# A nanobody against photosystem reaction center subunit H

Let's begin with the starting design, a nanobody that lay across photosystem reaction center subunit H from a Halobacteriales archaeon, touching it with all three CDR loops. Every structure and outcome here was computed, and none was measured.

Target sequence: MTDILAQNLIEKGVMRNDGKEMGTLENITVDLQTGKLESIVVRPKEDIVQSDFEGYDKNSEGNFLVPVGLVESVTDNIMVKDIKELMS

Starting nanobody: QVQLQESGGGLVQAGGSLRLSCAASGSIAGIYVVGWYRQAPGKLRELVAAIFRSGYLNYADSVKGRFTISRDNAKNTVYLQMNSLKAEDTAVYYCNADDVRGLPVLQYWGQGTQVTVSS

Structure prediction before any mutation:
Amino acid sequence: MTDILAQNLIEKGVMRNDGKEMGTLENITVDLQTGKLESIVVRPKEDIVQSDFEGYDKNSEGNFLVPVGLVESVTDNIMVKDIKELMS
Amino acid sequence: QVQLQESGGGLVQAGGSLRLSCAASGSIAGIYVVGWYRQAPGKLRELVAAIFRSGYLNYADSVKGRFTISRDNAKNTVYLQMNSLKAEDTAVYYCNADDVRGLPVLQYWGQGTQVTVSS
Repeated sequence: MTDILAQNLIEKGVMRNDGKEMGTLENITVDLQTGKLESIVVRPKEDIVQSDFEGYDKNSEGNFLVPVGLVESVTDNIMVKDIKELMS
Repeated sequence: QVQLQESGGGLVQAGGSLRLSCAASGSIAGIYVVGWYRQAPGKLRELVAAIFRSGYLNYADSVKGRFTISRDNAKNTVYLQMNSLKAEDTAVYYCNADDVRGLPVLQYWGQGTQVTVSS
């Protein structure tokens, strides 16, 4: 069992498993009724190619909302799946 | 738990139209994508169309321009409008939904609805 303090995740880079840079972790959302983590909030990198990141929700500030079920690993970076993999 | 109920299948002549419905109930807040799959006898199940919560749409090449996936959030229902139907569209159509708010990702399936296109 591996535990990570939320503060240690702040400002980590967020990358797709295919090597595409998505941005930087800004925050994490929680469903208050269940207490479950819901999404990571990712601030897009400055020159992001939008077509590479179709399918993810965005909040009103333009940050990506990546469901925690798509987080694959946390190493030097937070590694996330392409959301289009949910179509398989 | 999420339950999916398909409806709207039937027998239709080639060139005709049909609209399938997939009504979702239960704990649906974590559903990020709803898709339609189909399986013809002797063939593998294949993705037909998917609609993501973000509004992103994906279609199989074989149905582009003929099928439209849409949703009515007030009814928690996803629709597949199938136009210009061909004999090759004959299959059992299944609704599928993925809940991605946790690990593992959970998939929910309907029981399927038969679509038969006569020539």

We'll number residues sequentially along each chain, without an antibody scheme, and they belong to the binder unless I assign them to the target.

CDR2 covered the target's E54–D57 loop and reached its I83–M87 helix. CDR1 touched the target's P67 and L86, while CDR3 met its G69, L86 and acidic D31 and E38. This design was our first reference, the running best on which each trial was built and against which it was judged.

## Trial 1: F52R and R53Q

F52 rested on the target's I83, K84 and M87, and R53 formed a salt bridge with its D57. In this binder, F52R with R53Q was predicted to reduce binding sharply, so the reference stayed. No reliable pose emerged. Plausibly, putting a charge on a greasy patch while removing a charge pair cost too much.

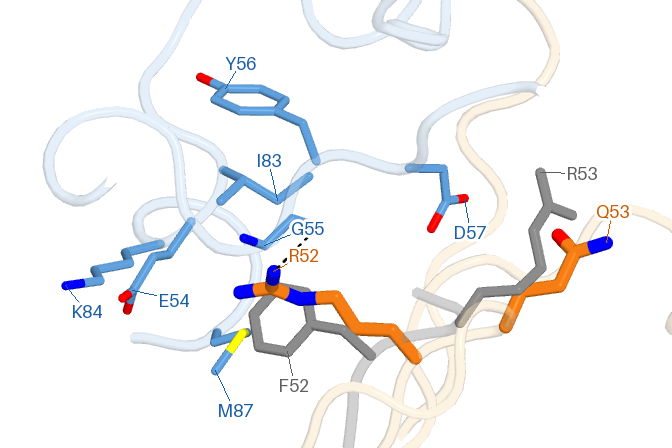
F52R and R53Q near target D57, I83, K84 and M87, with old side chains gray, new ones orange and target residues blue. Each close-up shows one of several predicted models, with close polar atoms joined by dashes; the text follows the consensus of the predictions, so the two can differ.

## Trial 2: Y32H and V105R

Y32 lay against the target's P67, and V105 against its G69. For the Y32H, V105R variant, predicted binding was about the same, and neither swap was kept. H32 preserved the ring contact, R105 only grazed the target's L86, and R101 lost its salt bridge to the target's D31 at no evident cost.

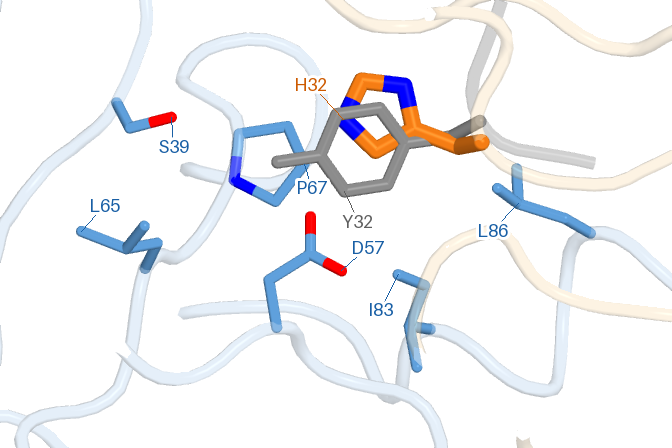
Y32H near target D57 and P67.

## Trial 3: Y56G and D98R

Y56 covered the target's E54, G55 and K84, and D98 touched its L86. With Y56G and D98R, the binder was predicted to bind less tightly, and we dropped both. The pose was uncertain, but stripping away a broad aromatic surface is one possible cause.

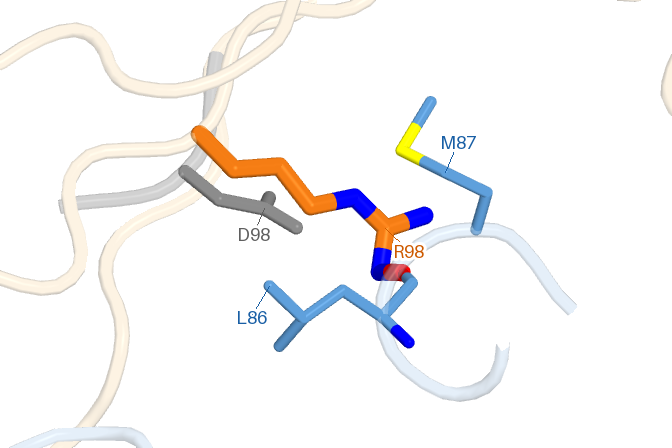
D98R near target L86 and M87.

## Trial 4: F52R and R53I

Again, F52 sat on the target's helix and R53 paired with its D57. What F52R and R53I did, basically, was reduce predicted binding, leaving no trustworthy pose and the reference unchanged. Arginine at 52 was a recurring suspect, though both attempts also removed R53.

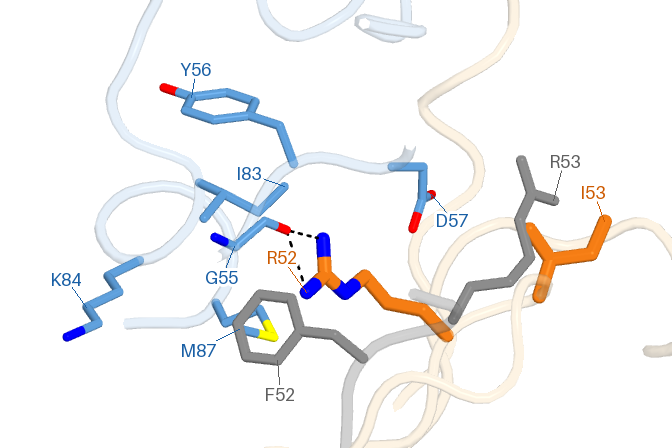
F52R and R53I near target D57, I83 and M87.

## Trial 5: R53Y and Y56V

R53 and Y56 held the target's loop, at D57 and at E54 and G55 respectively. In this binder, R53Y with Y56V greatly reduced predicted binding and was discarded. The binder could not be placed reliably, perhaps because two holds on one loop went at once.

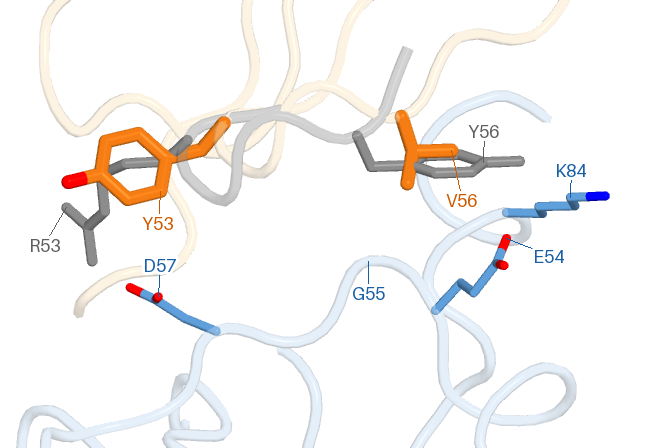
R53Y and Y56V near target E54, G55, D57 and K84.

## Trial 6: L103M and V105I

L103 and V105 both leaned on the target's G69. For the L103M, V105I variant, the modelled interface bound much as before, so the reference stood. M103 shifted to the target's V71 and I105 added its L86, while R101 lost its bridge to the target's D31. These positions seemed tolerant of similar hydrophobic residues.

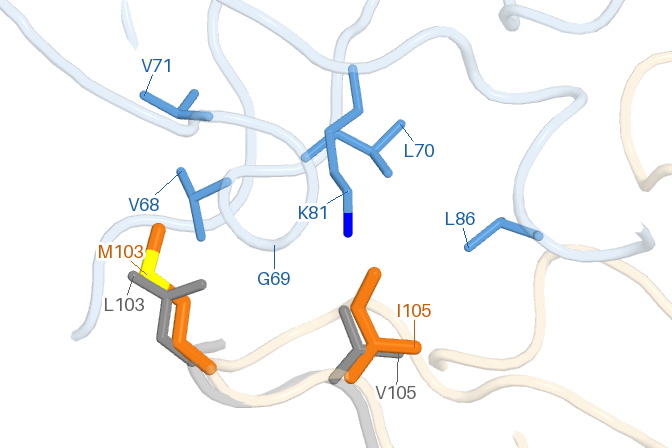
L103M and V105I near target G69, V71 and L86.

## Trial 7: V33A and Y56F

V33 touched the target's L86, and Y56 its E54, G55 and K84. With V33A and Y56F, the binder was expected to bind about as tightly, and neither was adopted. A33 met the target's M87 instead. F56 kept tyrosine's contacts, suggesting that the ring mattered more than the hydroxyl.

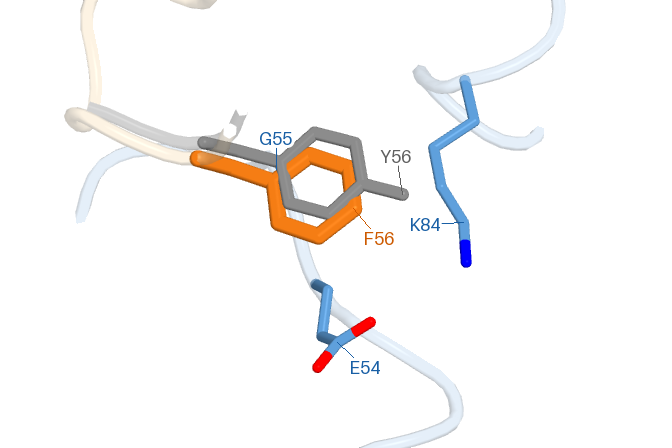
Y56F near target E54, G55 and K84.

## Trial 8: Y32R and D98W

Y32 sat against the target's P67, and D98 against its L86. What Y32R and D98W did was boost predicted binding, making this the new reference. R32 formed salt bridges with the target's E38 and D57. W98 lay on the target's L86 and hydrogen-bonded to its backbone, although V100 lost its backbone bond to the target's G69. Either swap could have helped: arginine complemented nearby acids, and tryptophan suited a leucine neighbor better than aspartate.

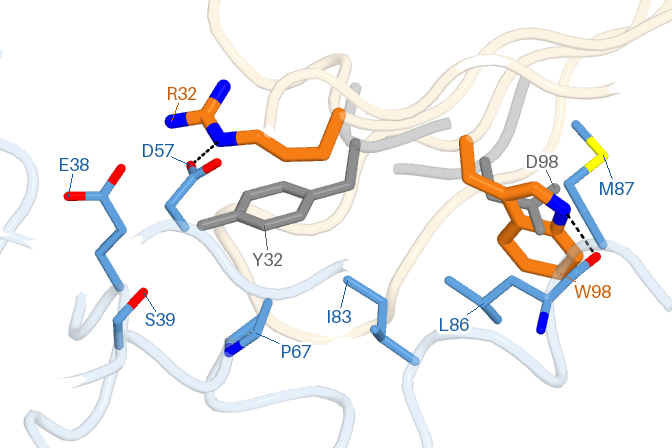
Y32R and D98W near target E38, D57, P67 and L86.

## Trial 9: S54F and L103P

S54 hydrogen-bonded to the backbone of the target's G55, and L103 touched its G69. In this binder, S54F with L103P lowered predicted binding, so we kept neither. F54 lay against the target's D57, with no hydroxyl to make that bond, and P103 made only glancing contact. New CDR3 backbone bonds to the target's G69 apparently did not compensate.

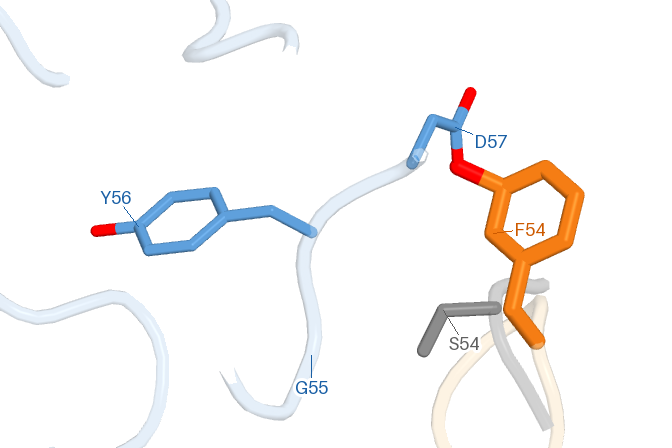
S54F near target G55, Y56 and D57.

## Trial 10: S54F and V105P

S54 bonded to the target's G55, while V105 rested on its G69. For the S54F, V105P variant, the interface was computed to bind worse, and the reference held. P105 kept its contact, and F54 spread across the target's G55, Y56 and D57. Both S54F variants had lost the serine's hydrogen bond, suggesting that it was worth more than extra surface.

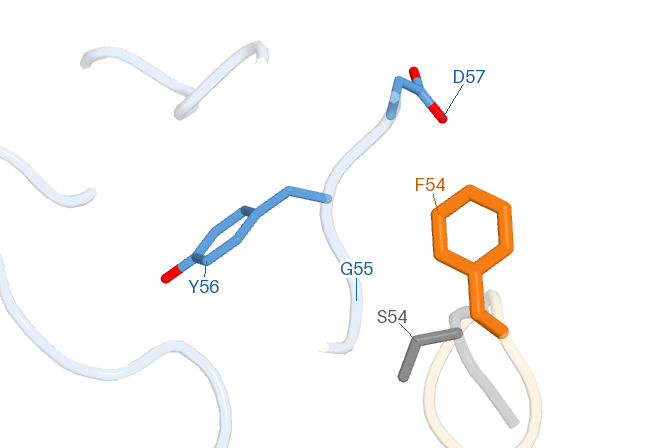
S54F near target G55, Y56 and D57, with the old binder laid onto the new pose.

## Trial 11: R101S and V105P

R101 bridged to the target's D31 and E38, and V105 touched its G69. With R101S and V105P, the binder was predicted to bind more tightly and became the reference. Both new residues merely brushed the target, but V100 regained its backbone bond to the target's G69 and reached its L70. Perhaps CDR3 settled better; its salt bridges were evidently dispensable.

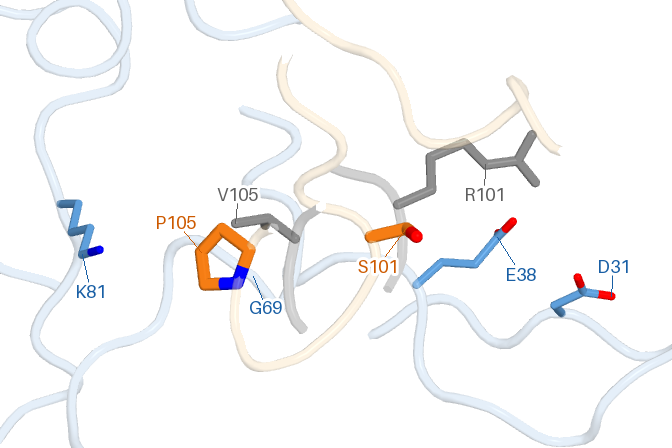
R101S and V105P near target D31, E38, G69 and K81.

## Trial 12: V100L and L103P

V100 touched the target's P67 and L70 and bonded to the backbone of its G69, where L103 also rested. What V100L and L103P did was strengthen predicted binding, and both were carried forward. L100 kept those contacts and added the target's I83 and L86, while P103 stayed on its G69. R32 now bridged to the target's E38 rather than D57. The longer leucine probably filled the hydrophobic patch better, although proline may have contributed.

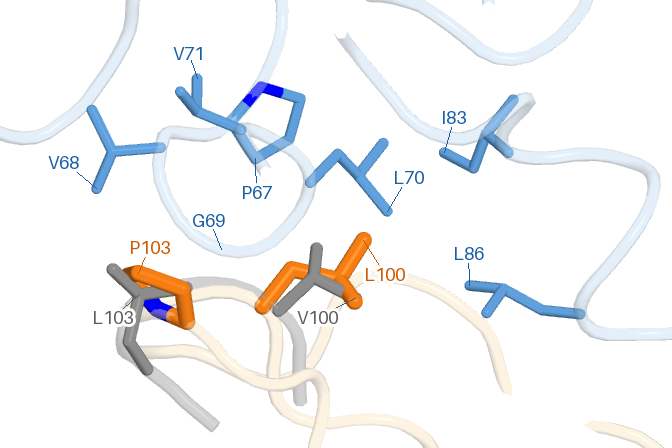
V100L and L103P near target P67, G69, L70, I83 and L86.

## Trial 13: R32Y and R53G

R32 paired with the target's E38 and touched its P67, and R53 paired with its D57. In this binder, R32Y with R53G left predicted binding about level, so both arginines stayed. G53 hardly reached the target, but Y32 hydrogen-bonded to the target's G55 and D57 and touched its P67 and I83. Those contacts may have offset the lost salt bridges.

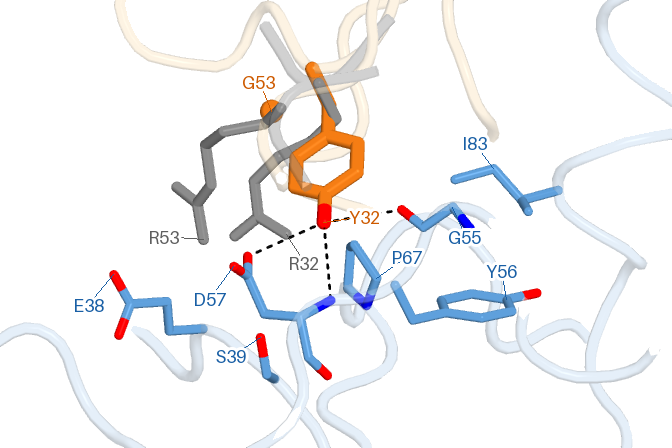
R32Y and R53G near target E38, G55, D57, P67 and I83.

## Trial 14: F52I and G102R

F52 contacted the target's G55, I83 and M87, while G102 skimmed its V68 and G69. For the F52I, G102R variant, the modelled interface bound better, giving us a new reference. I52 kept the same partners, R102 scarcely touched the target, and binder Y56 gained the target's M87 as framework residues Y37 and L47 lost their hold on it. These contacts did not clearly explain the gain.

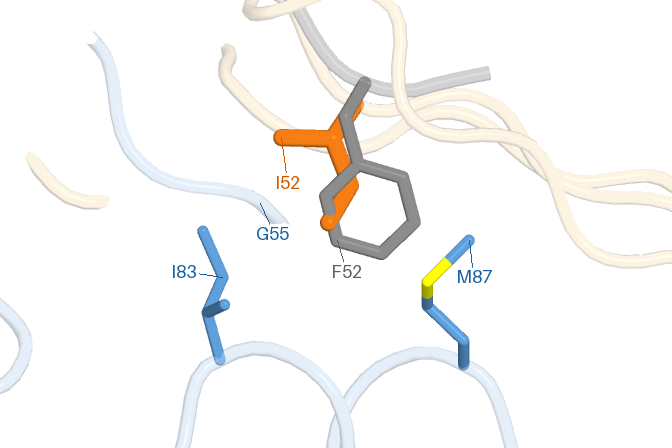
F52I near target G55, I83 and M87.

## Trial 15: L100K and S101G

L100 nestled among the target's P67, L70, I83 and L86, while S101 made only faint contacts. With L100K and S101G, the binder was predicted to bind far less tightly, and both were rejected. No dependable pose remained. Burying lysine's charge there would be costly, and glycine may have loosened the loop.

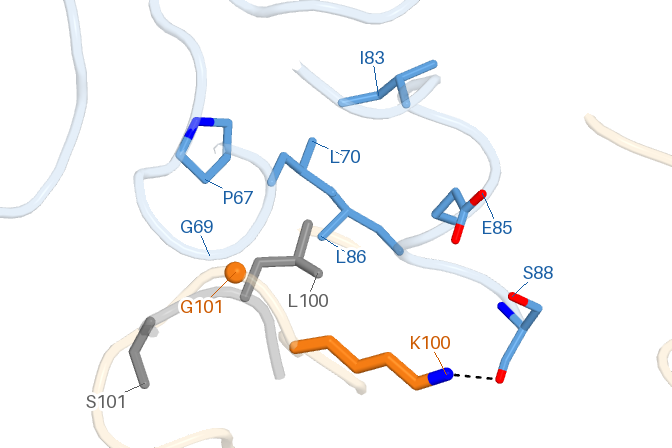
L100K and S101G near target P67, L70, I83 and L86.

## Trial 16: V33S and W98L

V33 touched the target's I83, and W98 both covered and hydrogen-bonded to its L86. What V33S and W98L did was cut predicted binding severely, so the reference remained. S33 only grazed the target's M87. L98 still met the target's L86 but could not donate the hydrogen bond, and L100 lost contact with that residue. The hold on the helix had probably thinned at several points.

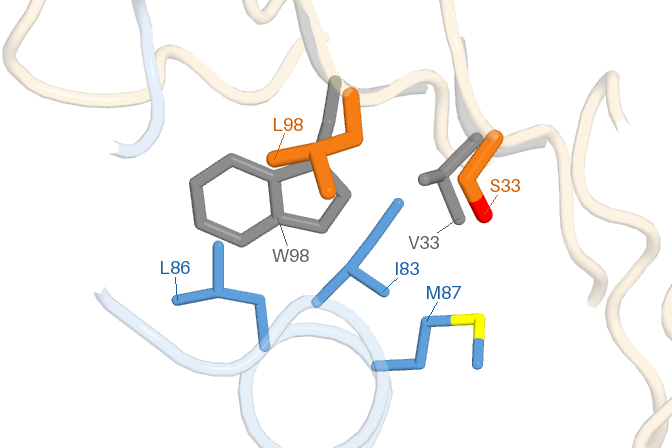
V33S and W98L near target I83, L86 and M87.

## Trial 17: R53H and L100F

R53 paired with the target's D57, and L100 occupied the hydrophobic patch. In this binder, R53H with L100F reduced predicted binding steeply and was set aside. H53 lost the salt bridge, while F100 kept all of leucine's partners. Binder Y56 and N58 both left the target's M87. The ring may have fitted poorly, or the bridge may have mattered more without a tyrosine at 32.

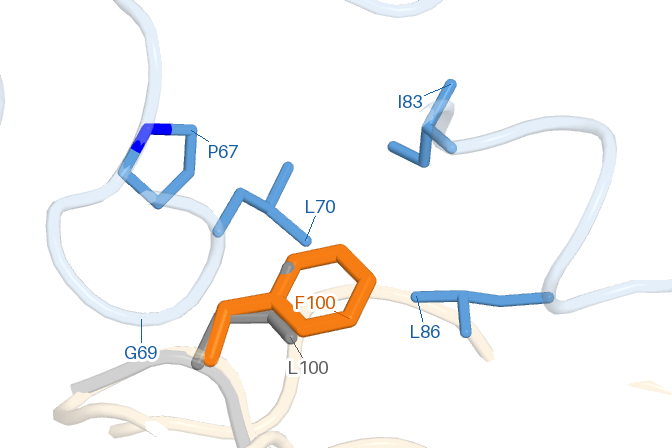
L100F near target P67, L70, I83 and L86.

## Trial 18: I52V and Y56F

I52 touched the target's G55, I83 and M87, and Y56 its E54, G55, K84 and M87. For the I52V, Y56F variant, predicted binding was essentially unchanged, as was the reference. V52 fell short of the target's I83, while F56 kept every partner. Once again, the hydroxyl seemed optional.

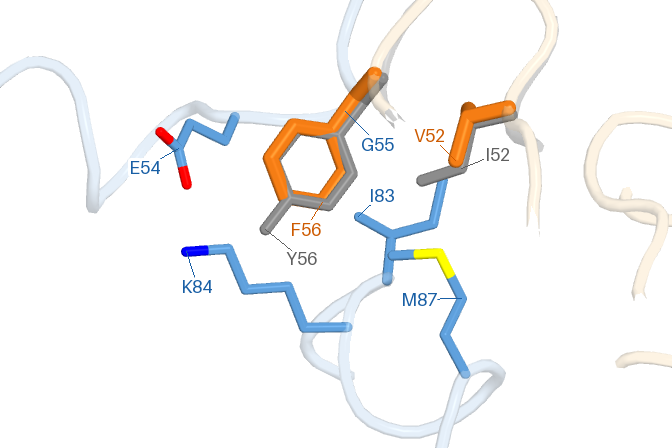
I52V and Y56F near target E54, G55, I83, K84 and M87.

## Trial 19: L100T and S101N

L100 reached across the patch to the target's I83 and L86, while S101 sat at the fringe. With L100T and S101N, the binder was expected to bind less tightly, and we kept neither. N101 stayed peripheral. T100 retained the backbone bond to the target's G69 but lost its I83 and L86, and R53's salt bridge disappeared. Threonine was probably too short and polar.

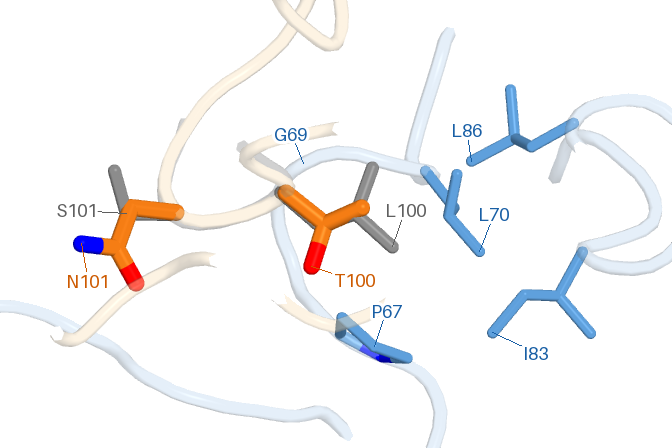
L100T and S101N near target P67, G69, L70, I83 and L86.

## What this target wants

The best design came from trial 14, carrying Y32R, F52I, D98W, V100L, R101S, G102R, L103P and V105P. Its predicted binding was far better than the start's, with a confidently modelled interface.

Final nanobody: QVQLQESGGGLVQAGGSLRLSCAASGSIAGIRVVGWYRQAPGKLRELVAAIIRSGYLNYADSVKGRFTISRDNAKNTVYLQMNSLKAEDTAVYYCNAWDLSRPPPLQYWGQGTQVTVSS

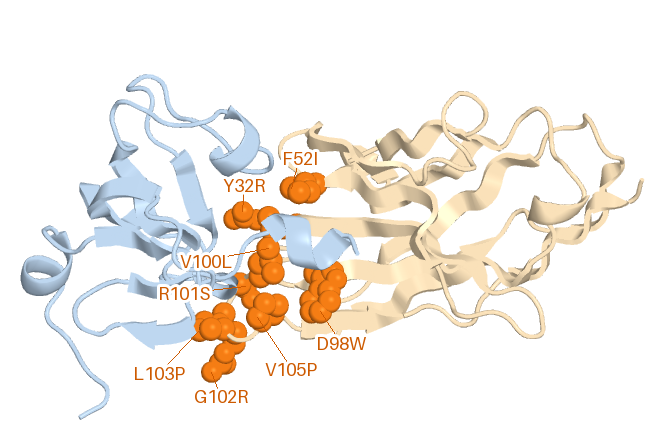
The final complex, with the target pale blue, the binder pale orange and side chains changed from the start as orange spheres.

Swaps always came in pairs, so individual credit remains an inference. The predictions favored hydrophobic cover for the target's P67, L70, I83, L86 and M87: leucine at 100, tryptophan at 98, an aliphatic residue at 52 and a small nonpolar one at 33. Along the target's E54–D57 loop, they favored a hydrogen-bonding serine at 54 and an aromatic ring at 56. Arginines at 32 and 53 complemented the target's E38 and D57, although tyrosine at 32 with glycine at 53 did about as well. Positions 101 to 105 sat at the edge and accepted serine at 101 and prolines at 103 and 105.

The designs predicted to suffer suggest avoiding charge at 52, charged, polar or aromatic residues at 100, a bulky ring at 54, and smaller nonaromatic replacements for Y56 or W98.